A protein surface that mixes tyrosine rings with lysines and glutamates poses a double problem: a binder must cover the nonpolar parts while leaving hydroxyls and charges with partners or access to water. The target here, an Impact N-terminal domain-containing protein from Bacteroidota, offers such a surface. All structures and binding effects described below are computed, not measured.

Target sequence: MDDSYKTVSGPSEGYINEKKSKFLSFLFPVKSADEAMGILEEYRKKYYNARHVCWAYMLGWERKEFRYNDDGEPSGTAGKPILGQINSFELTDVLILVVRYFGGTLLGTGGLIKAYREAAADAIANAEIITRTVDDIIVIDFEYIHLNDVMRVLKQFEEVEWTQDFKESCRMKLRVRKSLSTQLFEMLSSIYGVVLNENK

Starting minibinder, 82 residues: MSEIEKMKEIVQKMIRFVFMELEFLAKEIEELKKSPNANSPEVKEMIKELEEMEEVLDEMLKILLKILRKLFKLQEKEEKKQ

Folding the sequences together gives this model.
């Protein structure tokens, strides 16, 4: 099971000057379509006299939710090239928008495709690409007498993170990669006195 | 609003202004080149001076973009500390 995906740690910008047309690109980490559209509306206001603000986004670890827009450019000349770069770098949870100012020389369809592709690529090149895991949460409750057995299981997993609430008894909230979560769940369930709850 | 966010707003306003001026100059130069007087020494010199102004604005844009990139990086670092 592939339980990792690539995104960016923060926003970045890029810039392409093609035949005096200016293509200013911005890349943002986003978690939803609403967040992406909010940023788009913000940037349309910031650059309100731009001839075009074209964009694409990709969402989710499975990379199945995406949209793009040419914003008045000829069909397929802006949004698709931008999305193409998102796909080329296998990114998700990102929005790229490209602000265009006309520079007096027509680019033609091929020139526009190239310029939007390169503007998107430049923003990506200036970004910090990071890998994240798709994680599951397991909540366990147990008495103190079982703590050593729980910890022995947890030590067998390299990337389990947890928080604890230890009072009269023990509660732990475990974060583990989806590819390992079934194995961890089964190993914890074999410990006498451990109560397991999945927390989505 | 943080100081970094305020600075990003100011820099982006300056970038937009520079874009507006570059677009205006491109239109004016094109109109002068199409005018009946385009071949006069006076109009040719004016076109040259406007093109020099375009070069100055292009350099200003490059500086502003470098500043904007630094502001994005600084904001990312500040958010990681929180």
């Amino acid at each position: 099971m592939d339980d990792s995906y690539k995104t960016v740690s923060g926003p970045s910008e890029g810039y392409i000057n093609e035949k005096k047309s200016k293509f200013l690109s911005f890349l943002f980490p986003v978690k939803s379509a609403d967040e992406a559209m909010g940023i788009l509306e913000e940037y349309r206001k910031k650059y309100y006299n731009a001839r075009h603000v074209c964009w694409a986004y990709m969402l989710g670890w499975e990379r199945k939710e995406f949209r793009y827009n040419d914003d008045g450019e000829p069909s397929g000349t802006a949004g698709k090239p931008i999305l193409g770069q998102i796909n080329s770098f296998e990114l998700t949870d990102v929005l790229i928008l490209v602000v265009r100012y006309f520079g007096g020389t027509l680019l033609g369809t091929g020139g526009l495709i190239k310029a939007y592709r390169e503007a998107a690529a430049d923003a990506i090149a200036n970004a910090e690409i990071i890998t994240r895991t798709v994680d599951d949460i397991i909540v366990i409750d147990f008495e103190y007498i079982h703590l050593n057995d729980v910890m022995r299981v947890l030590k067998q997993f390299e990337e389990v993170e947890w928080t604890q609430d230890f009072k009269e008894s023990c509660r732990m909230k475990l974060r583990v990669r989806k590819s390992l979560s079934t194995q961890l769940f089964e190993m914890l369930s074999s410990i006498y006195g451990v109560v397991l709850n999945e927390n989505k | 609003m943080s100081e970094i966010e305020k600075m990003k707003e100011i820099v982006q306003k300056m970038i937009r202004f520079v874009f507006m001026e570059l677009e205006f100059l491109a239109k004016e130069i094109e109109e002068l080149k199409k005018s009946p007087n385009a071949n006069s020494p006076e109009v040719k010199e004016m076109i040259k001076e406007l093109e020099e102004m375009e070069e100055v604005l292009d350099e200003m844009l490059k500086i502003l973009l470098k500043i904007l990139r630094k502001l994005f990086k600084l904001q990312e670092k500040e958010e990681k500390k929180q």

The binder meets the target with two helices. A script chooses the edits and applies each set to the best design so far.

What does Q12L, in the binder's first helix, do to the starting design?

Prediction: It is predicted to impair binding severely. Binder Gln12 lies against target Tyr43, Lys46 and Tyr47, hydrogen bonding to both tyrosines. With leucine, the binder cannot be placed reliably. Leucine is similar in size but has no amide, so the missing hydrogen bonds are a likely cause.

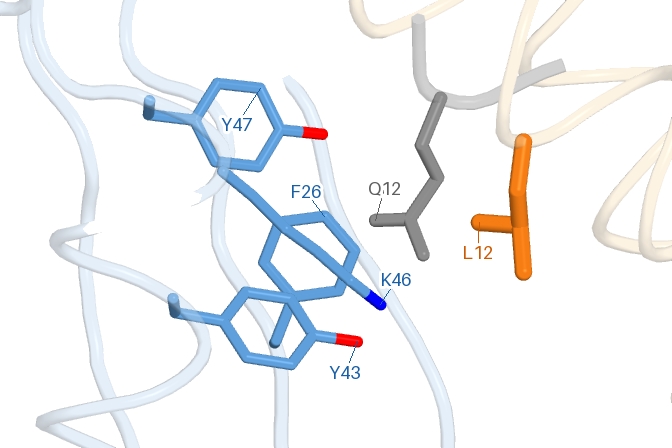
Q12L beside target Tyr43, Lys46 and Tyr47, with the old side chain gray, the new one orange and target residues blue. Here and below, any dashes link polar atoms that lie close in one sampled model; the discussion ignores those that don't recur across predictions.

How does K34N, which removes a positive charge farther along that helix, fare?

Prediction: Predicted binding is about the same, and the edit is not kept. Neither lysine nor asparagine holds a lasting contact with the target from here, which probably explains the indifference.

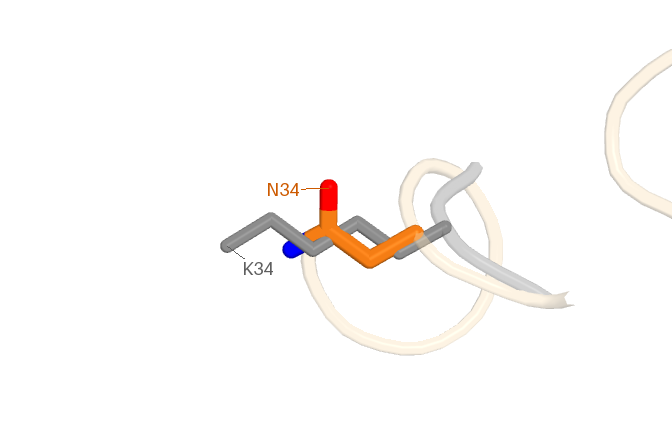
K34N, with no target residue near enough to draw.

What follows when A26Q lengthens a small side chain on the first helix?

Prediction: The design is about as likely to bind, by the model, so the alanine stays. Binder Ala26 just grazes target Gly103. Glutamine also reaches toward target Lys20, Lys22 and Phe102, but only brushes them, apparently too lightly to matter.

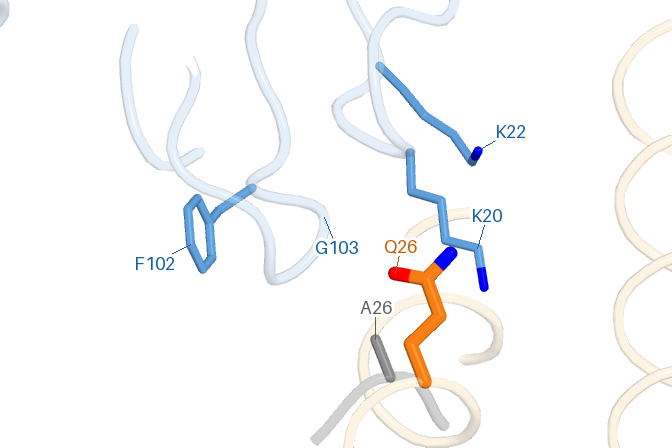
A26Q near target Lys20, Lys22, Phe102 and Gly103.

What happens when R16W puts an aromatic side chain on the first helix?

Prediction: This design is expected to be a far weaker binder. Binder Arg16 rests on target Tyr47 and Tyr48, hydrogen bonding to Tyr48 and the backbone of Lys46. Tryptophan leaves no dependable arrangement of the complex. Its broad, rigid ring may not fit where a flexible chain can.

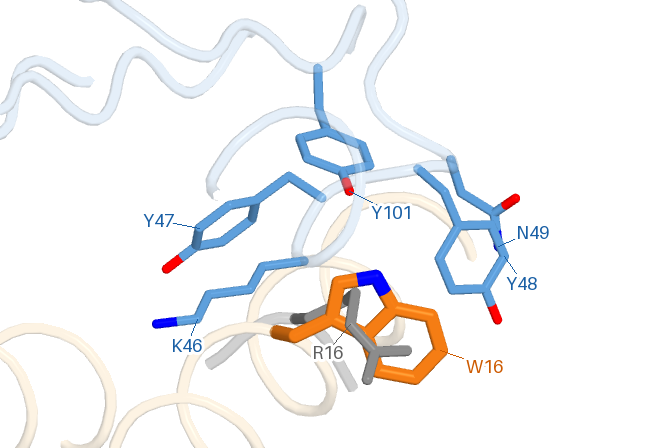
R16W with target Lys46, Tyr47, Tyr48 and Asn49.

On the second helix, what is the effect of shortening a nonpolar side chain with L61V?

Prediction: The edit is predicted to improve binding and is carried forward. Binder Val61 sits against target Tyr15, as leucine does in the starting design. That tyrosine now also gains a hydrogen bond from binder Asp58 and contact with binder Lys62. The smaller side chain may let its neighbors settle around the ring.

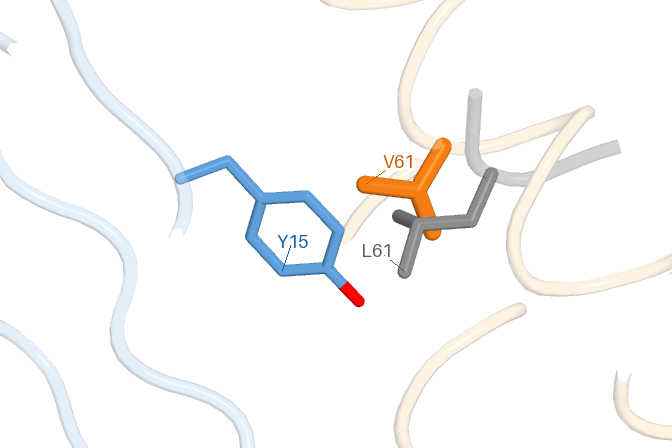
L61V beside target Tyr15.

With Val61 in place, how does Q12L fare?

Prediction: Predicted binding is again much weaker. In the best design so far, binder Gln12 touches target Tyr43, Lys46 and Tyr47 and hydrogen bonds to Tyr47, while the leucine version has no trustworthy placement. The gain on the second helix seems unable to compensate for the amide.

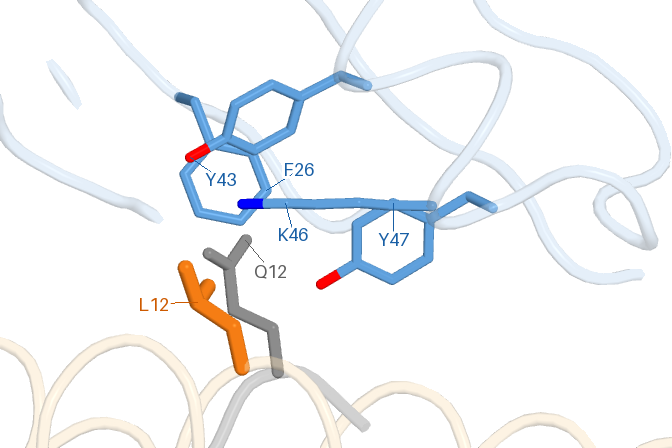
Q12L among target Phe26, Tyr43, Lys46 and Tyr47.

What comes of trading a first-helix ring for a branched chain with F19L?

Prediction: The design is expected to be a stronger binder and becomes the best design so far. Binder Phe19 contacts target Tyr15, Lys22, Leu24 and Tyr101, and leucine keeps all but Leu24. Nearby, binder Leu22 meets target Lys22, binder Glu23 hydrogen bonds to the backbone of target Phe102, and binder Ala26 settles onto target Gly103. Less bulk plausibly lets this stretch of helix lie closer.

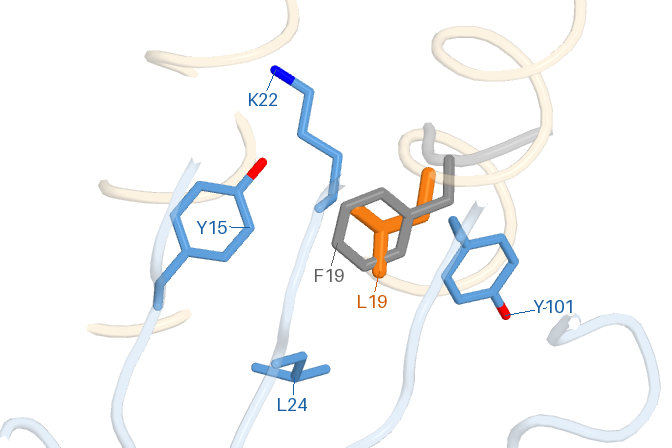
F19L amid target Tyr15, Lys22, Leu24 and Tyr101.

How does the combination V18L/M20F/K27I/Q75D compare?

Prediction: It is more likely to bind, by the model, and all four edits are kept. Binder Phe20 rests on target Asn49, which methionine only skims, and binder Ile27 meets target Phe102, where lysine has no stable contact. Binder positions 18 and 75 have no lasting target contact before or after.

Elsewhere, binder Glu23 gains a salt bridge to target Arg51, and binder Leu19 reaches target Leu24, while binder Leu22, Glu51 and Leu65 lose contacts with target Lys22, Lys20 and Glu13, respectively. Added nonpolar contact may help, but no single edit can be credited.

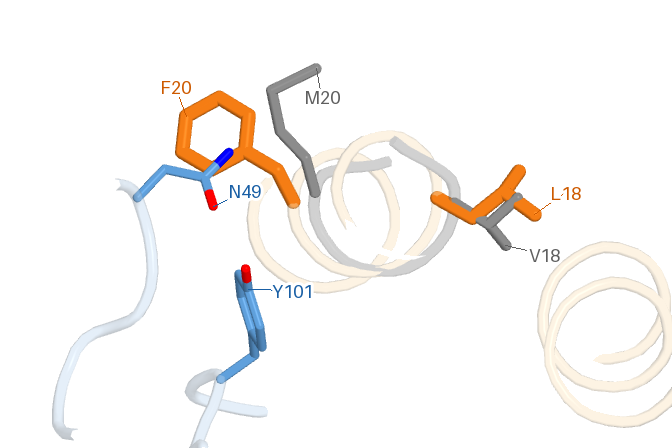
V18L/M20F with target Asn49 and Tyr101.

What does L19H/F20G/F72Y/E76R, spread over both helices, do?

Prediction: It is predicted to impair binding greatly. Beforehand, binder Leu19 occupies the patch around target Tyr15 and Tyr101, and binder Phe20 covers target Asn49. Binder Phe72 lies on target Pro11 and Phe26, and binder Glu76 on target Gly10. Afterward, no reliable complex emerges. Lost nonpolar packing is a reasonable suspect, though the edits cannot be separated.

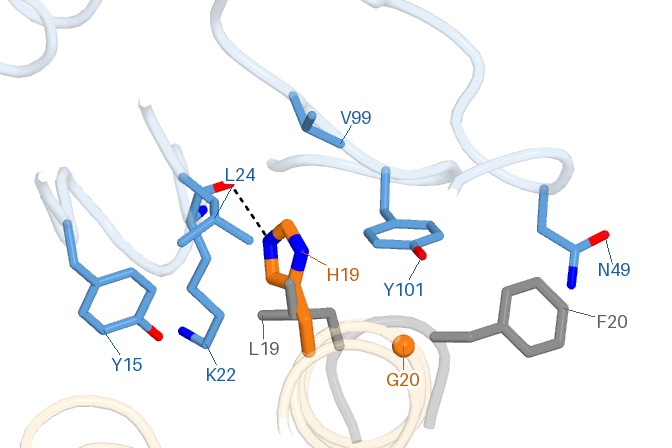
L19H/F20G with target Tyr15, Lys22, Leu24, Asn49 and Tyr101.

What if F20Q alone replaces a ring with an amide?

Prediction: Predicted binding hardly changes, and Phe20 stays. Glutamine keeps the contact with target Asn49 and adds a hydrogen bond to it, while binder Leu19 and Glu23 lose touch with target Leu24 and Tyr101, respectively. These changes may cancel, and an aromatic ring appears unnecessary here.

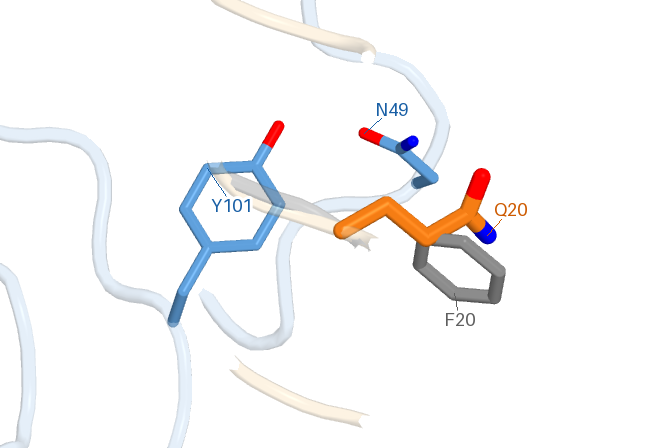
F20Q beside target Asn49 and Tyr101.

How does the design respond to R16M?

Prediction: It is expected to bind about equally well, so Arg16 is retained. Methionine gives up the hydrogen bond to the backbone of target Lys46 but still lies along target Tyr47, Tyr48 and Asn49, and binder Phe20 gains contact with target Tyr101. Taken with R16W, this suggests that a slender, flexible shape matters more than charge.

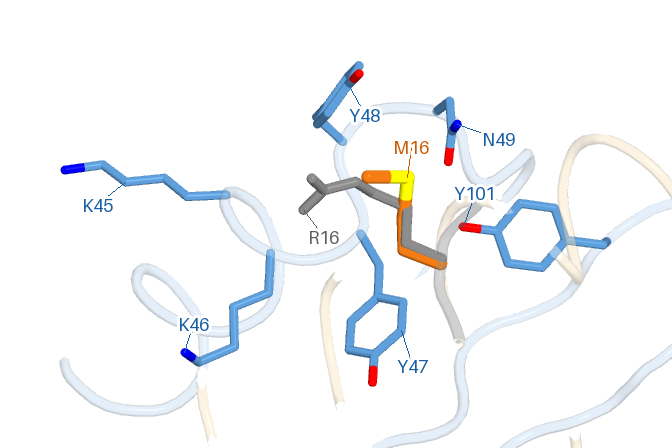
R16M alongside target Lys46, Tyr47, Tyr48, Asn49 and Tyr101.

Near the end of the second helix, what does E76D change?

Prediction: The modelled likelihood of binding stays similar, and the edit is set aside. Binder Glu76 touches target Gly10 but sits near the like charge of target Glu128. The shorter aspartate avoids that neighbor and only grazes target Ser9 and Gly10, while binder Glu9 gains a salt bridge to target Lys46. Reduced repulsion may offset reduced contact.

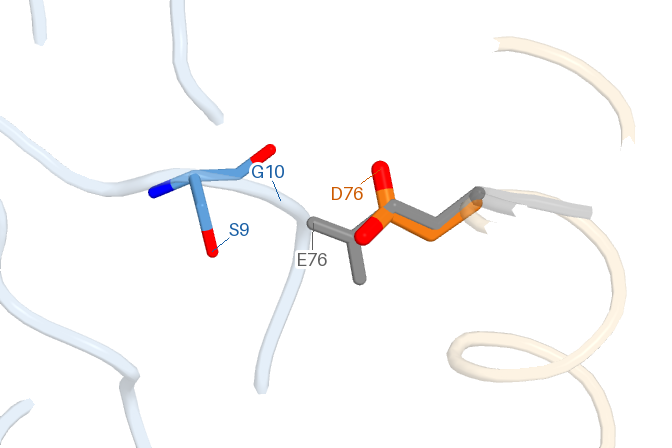
E76D near target Ser9 and Gly10.

What is the outcome of L19I/A26Y/I29Q/R69N?

Prediction: This design is far less likely to bind, by the model. The edits reshape binder residue 19 beside target Tyr101, put a large ring where binder Ala26 meets target Gly103, and remove binder Arg69's salt bridge to target Glu13. Binder Ile29 has only a glancing contact with target Lys20 to lose. Crowding or the lost charge pair could be responsible, but there is no dependable structure to distinguish the causes.

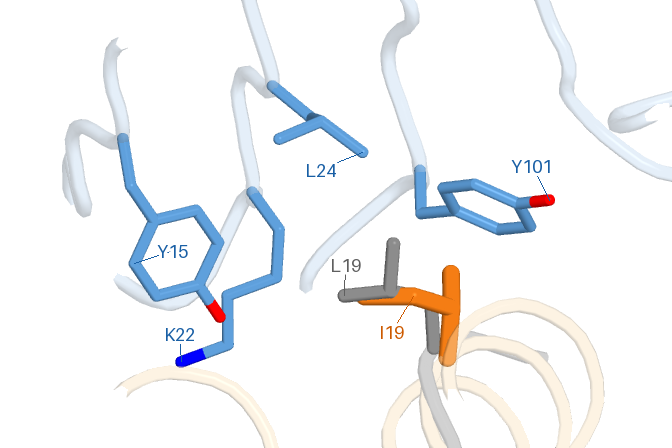
L19I laid onto the earlier design's pose, with target Tyr15, Lys22, Leu24 and Tyr101.

What happens when L19G removes a side chain altogether?

Prediction: Predicted binding is far weaker. Binder Leu19 spans target Tyr15, Lys22, Leu24 and Tyr101. With glycine, the binder sits differently, and residue 19 merely brushes target Tyr144, Phe166 and Lys167. The edit probably removes a nonpolar anchor, and glycine may also loosen the helix.

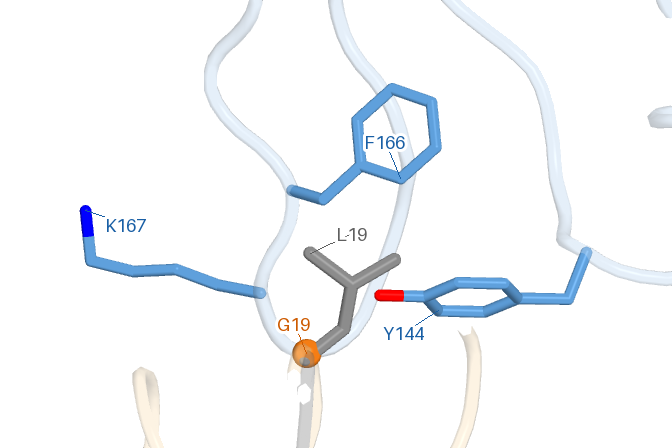
L19G with the old binder laid onto the new pose, near target Tyr144, Phe166 and Lys167.

And how does L19Q, a polar side chain of roughly leucine's size, perform?

Prediction: It too is expected to be a much weaker binder. The binder changes position, and of leucine's partners, glutamine keeps only target Tyr101. Since glutamine suits helices well, the likelier problem is a polar amide in a patch that favors hydrocarbon.

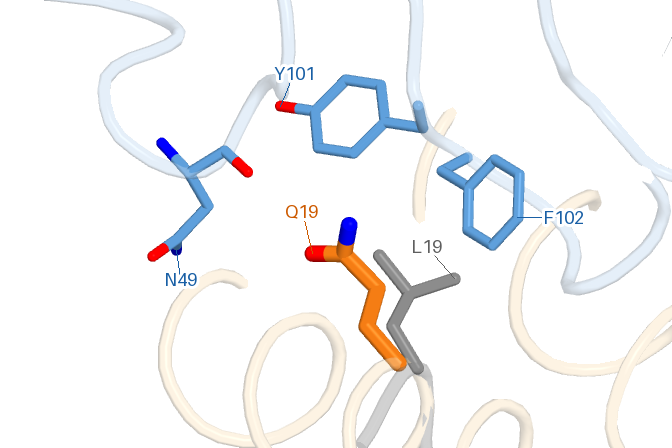
L19Q with the old binder laid onto the new pose, near target Asn49, Tyr101 and Phe102.

What results from Q12I/F20L/E30Y/D58G?

Prediction: Together these edits are predicted to impair binding sharply. Binder Gln12 hydrogen bonds to target Tyr43 and Tyr47, and binder Asp58 to target Tyr15 and Asn17 while pairing with target Lys22. Isoleucine and glycine can do none of this. Binder Phe20 and Glu30, on target Asn49 and Gly104, also change, and the new complex is too uncertain to read. Q12L makes position 12 a suspect, without clearing the others.

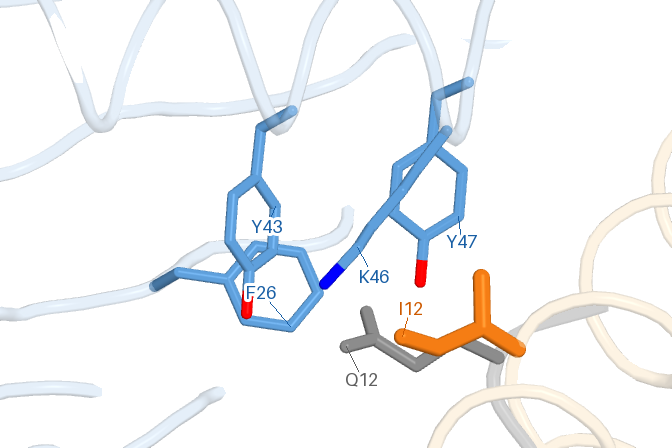
Q12I with target Phe26, Tyr43, Lys46 and Tyr47.

What does I27M, an exchange of branched for unbranched on the first helix, bring?

Prediction: Predicted binding is essentially unchanged, so Ile27 remains. Both side chains lie against target Phe102, suggesting that this ring accepts more than one nonpolar shape.

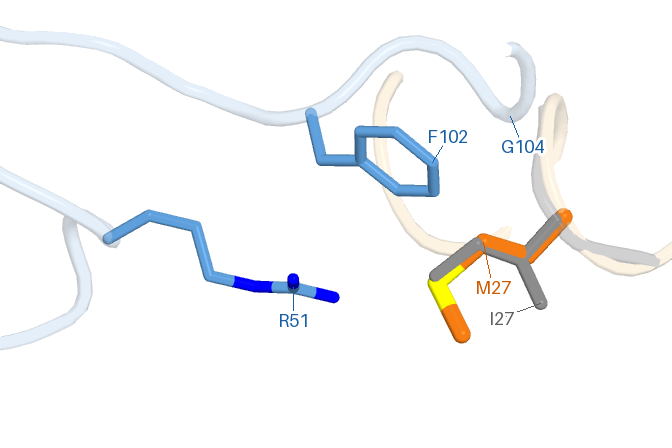
I27M near target Arg51, Phe102 and Gly104.

The best design overall carries V18L/F19L/M20F/K27I/L61V/Q75D and is expected to be a far stronger binder than the starting design, with a confidently modelled interface.

Final sequence: MSEIEKMKEIVQKMIRFLLFELEFLAIEIEELKKSPNANSPEVKEMIKELEEMEEVLDEMVKILLKILRKLFKLDEKEEKKQ

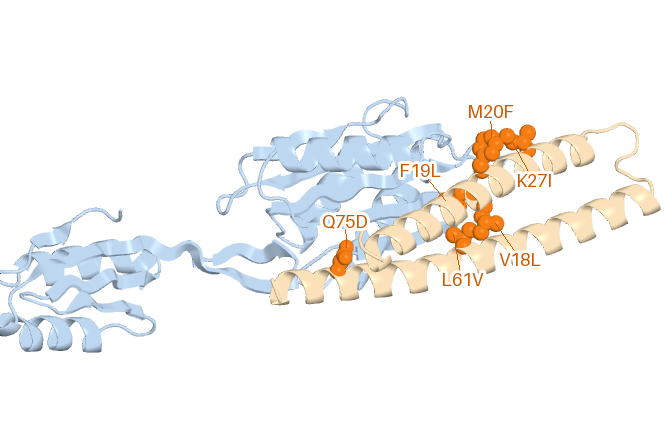
The whole final complex, with the target pale blue, the binder pale orange and side chains that differ from the start as orange spheres.

Against this target, the predictions favor a first helix with a hydrogen-bonding glutamine at position 12, facing target Tyr43 and Tyr47, and a long, flexible arginine or methionine at 16. Binder position 19 calls for a nonpolar side chain, with leucine preferred to phenylalanine. There is more freedom at 20, where phenylalanine and glutamine both serve, and at 27, which takes isoleucine or methionine.

On the second helix, they favor valine over leucine at 61, beside target Tyr15. The modelled interface also includes salt bridges from binder Glu23, Asp58 and Arg69 to target Arg51, Lys22 and Glu13, respectively, and binder Phe72 against target Pro11 and Phe26, although none of these is tested alone. The choices to avoid, by the model, are leucine at binder position 12, tryptophan at 16, and glycine or glutamine at 19.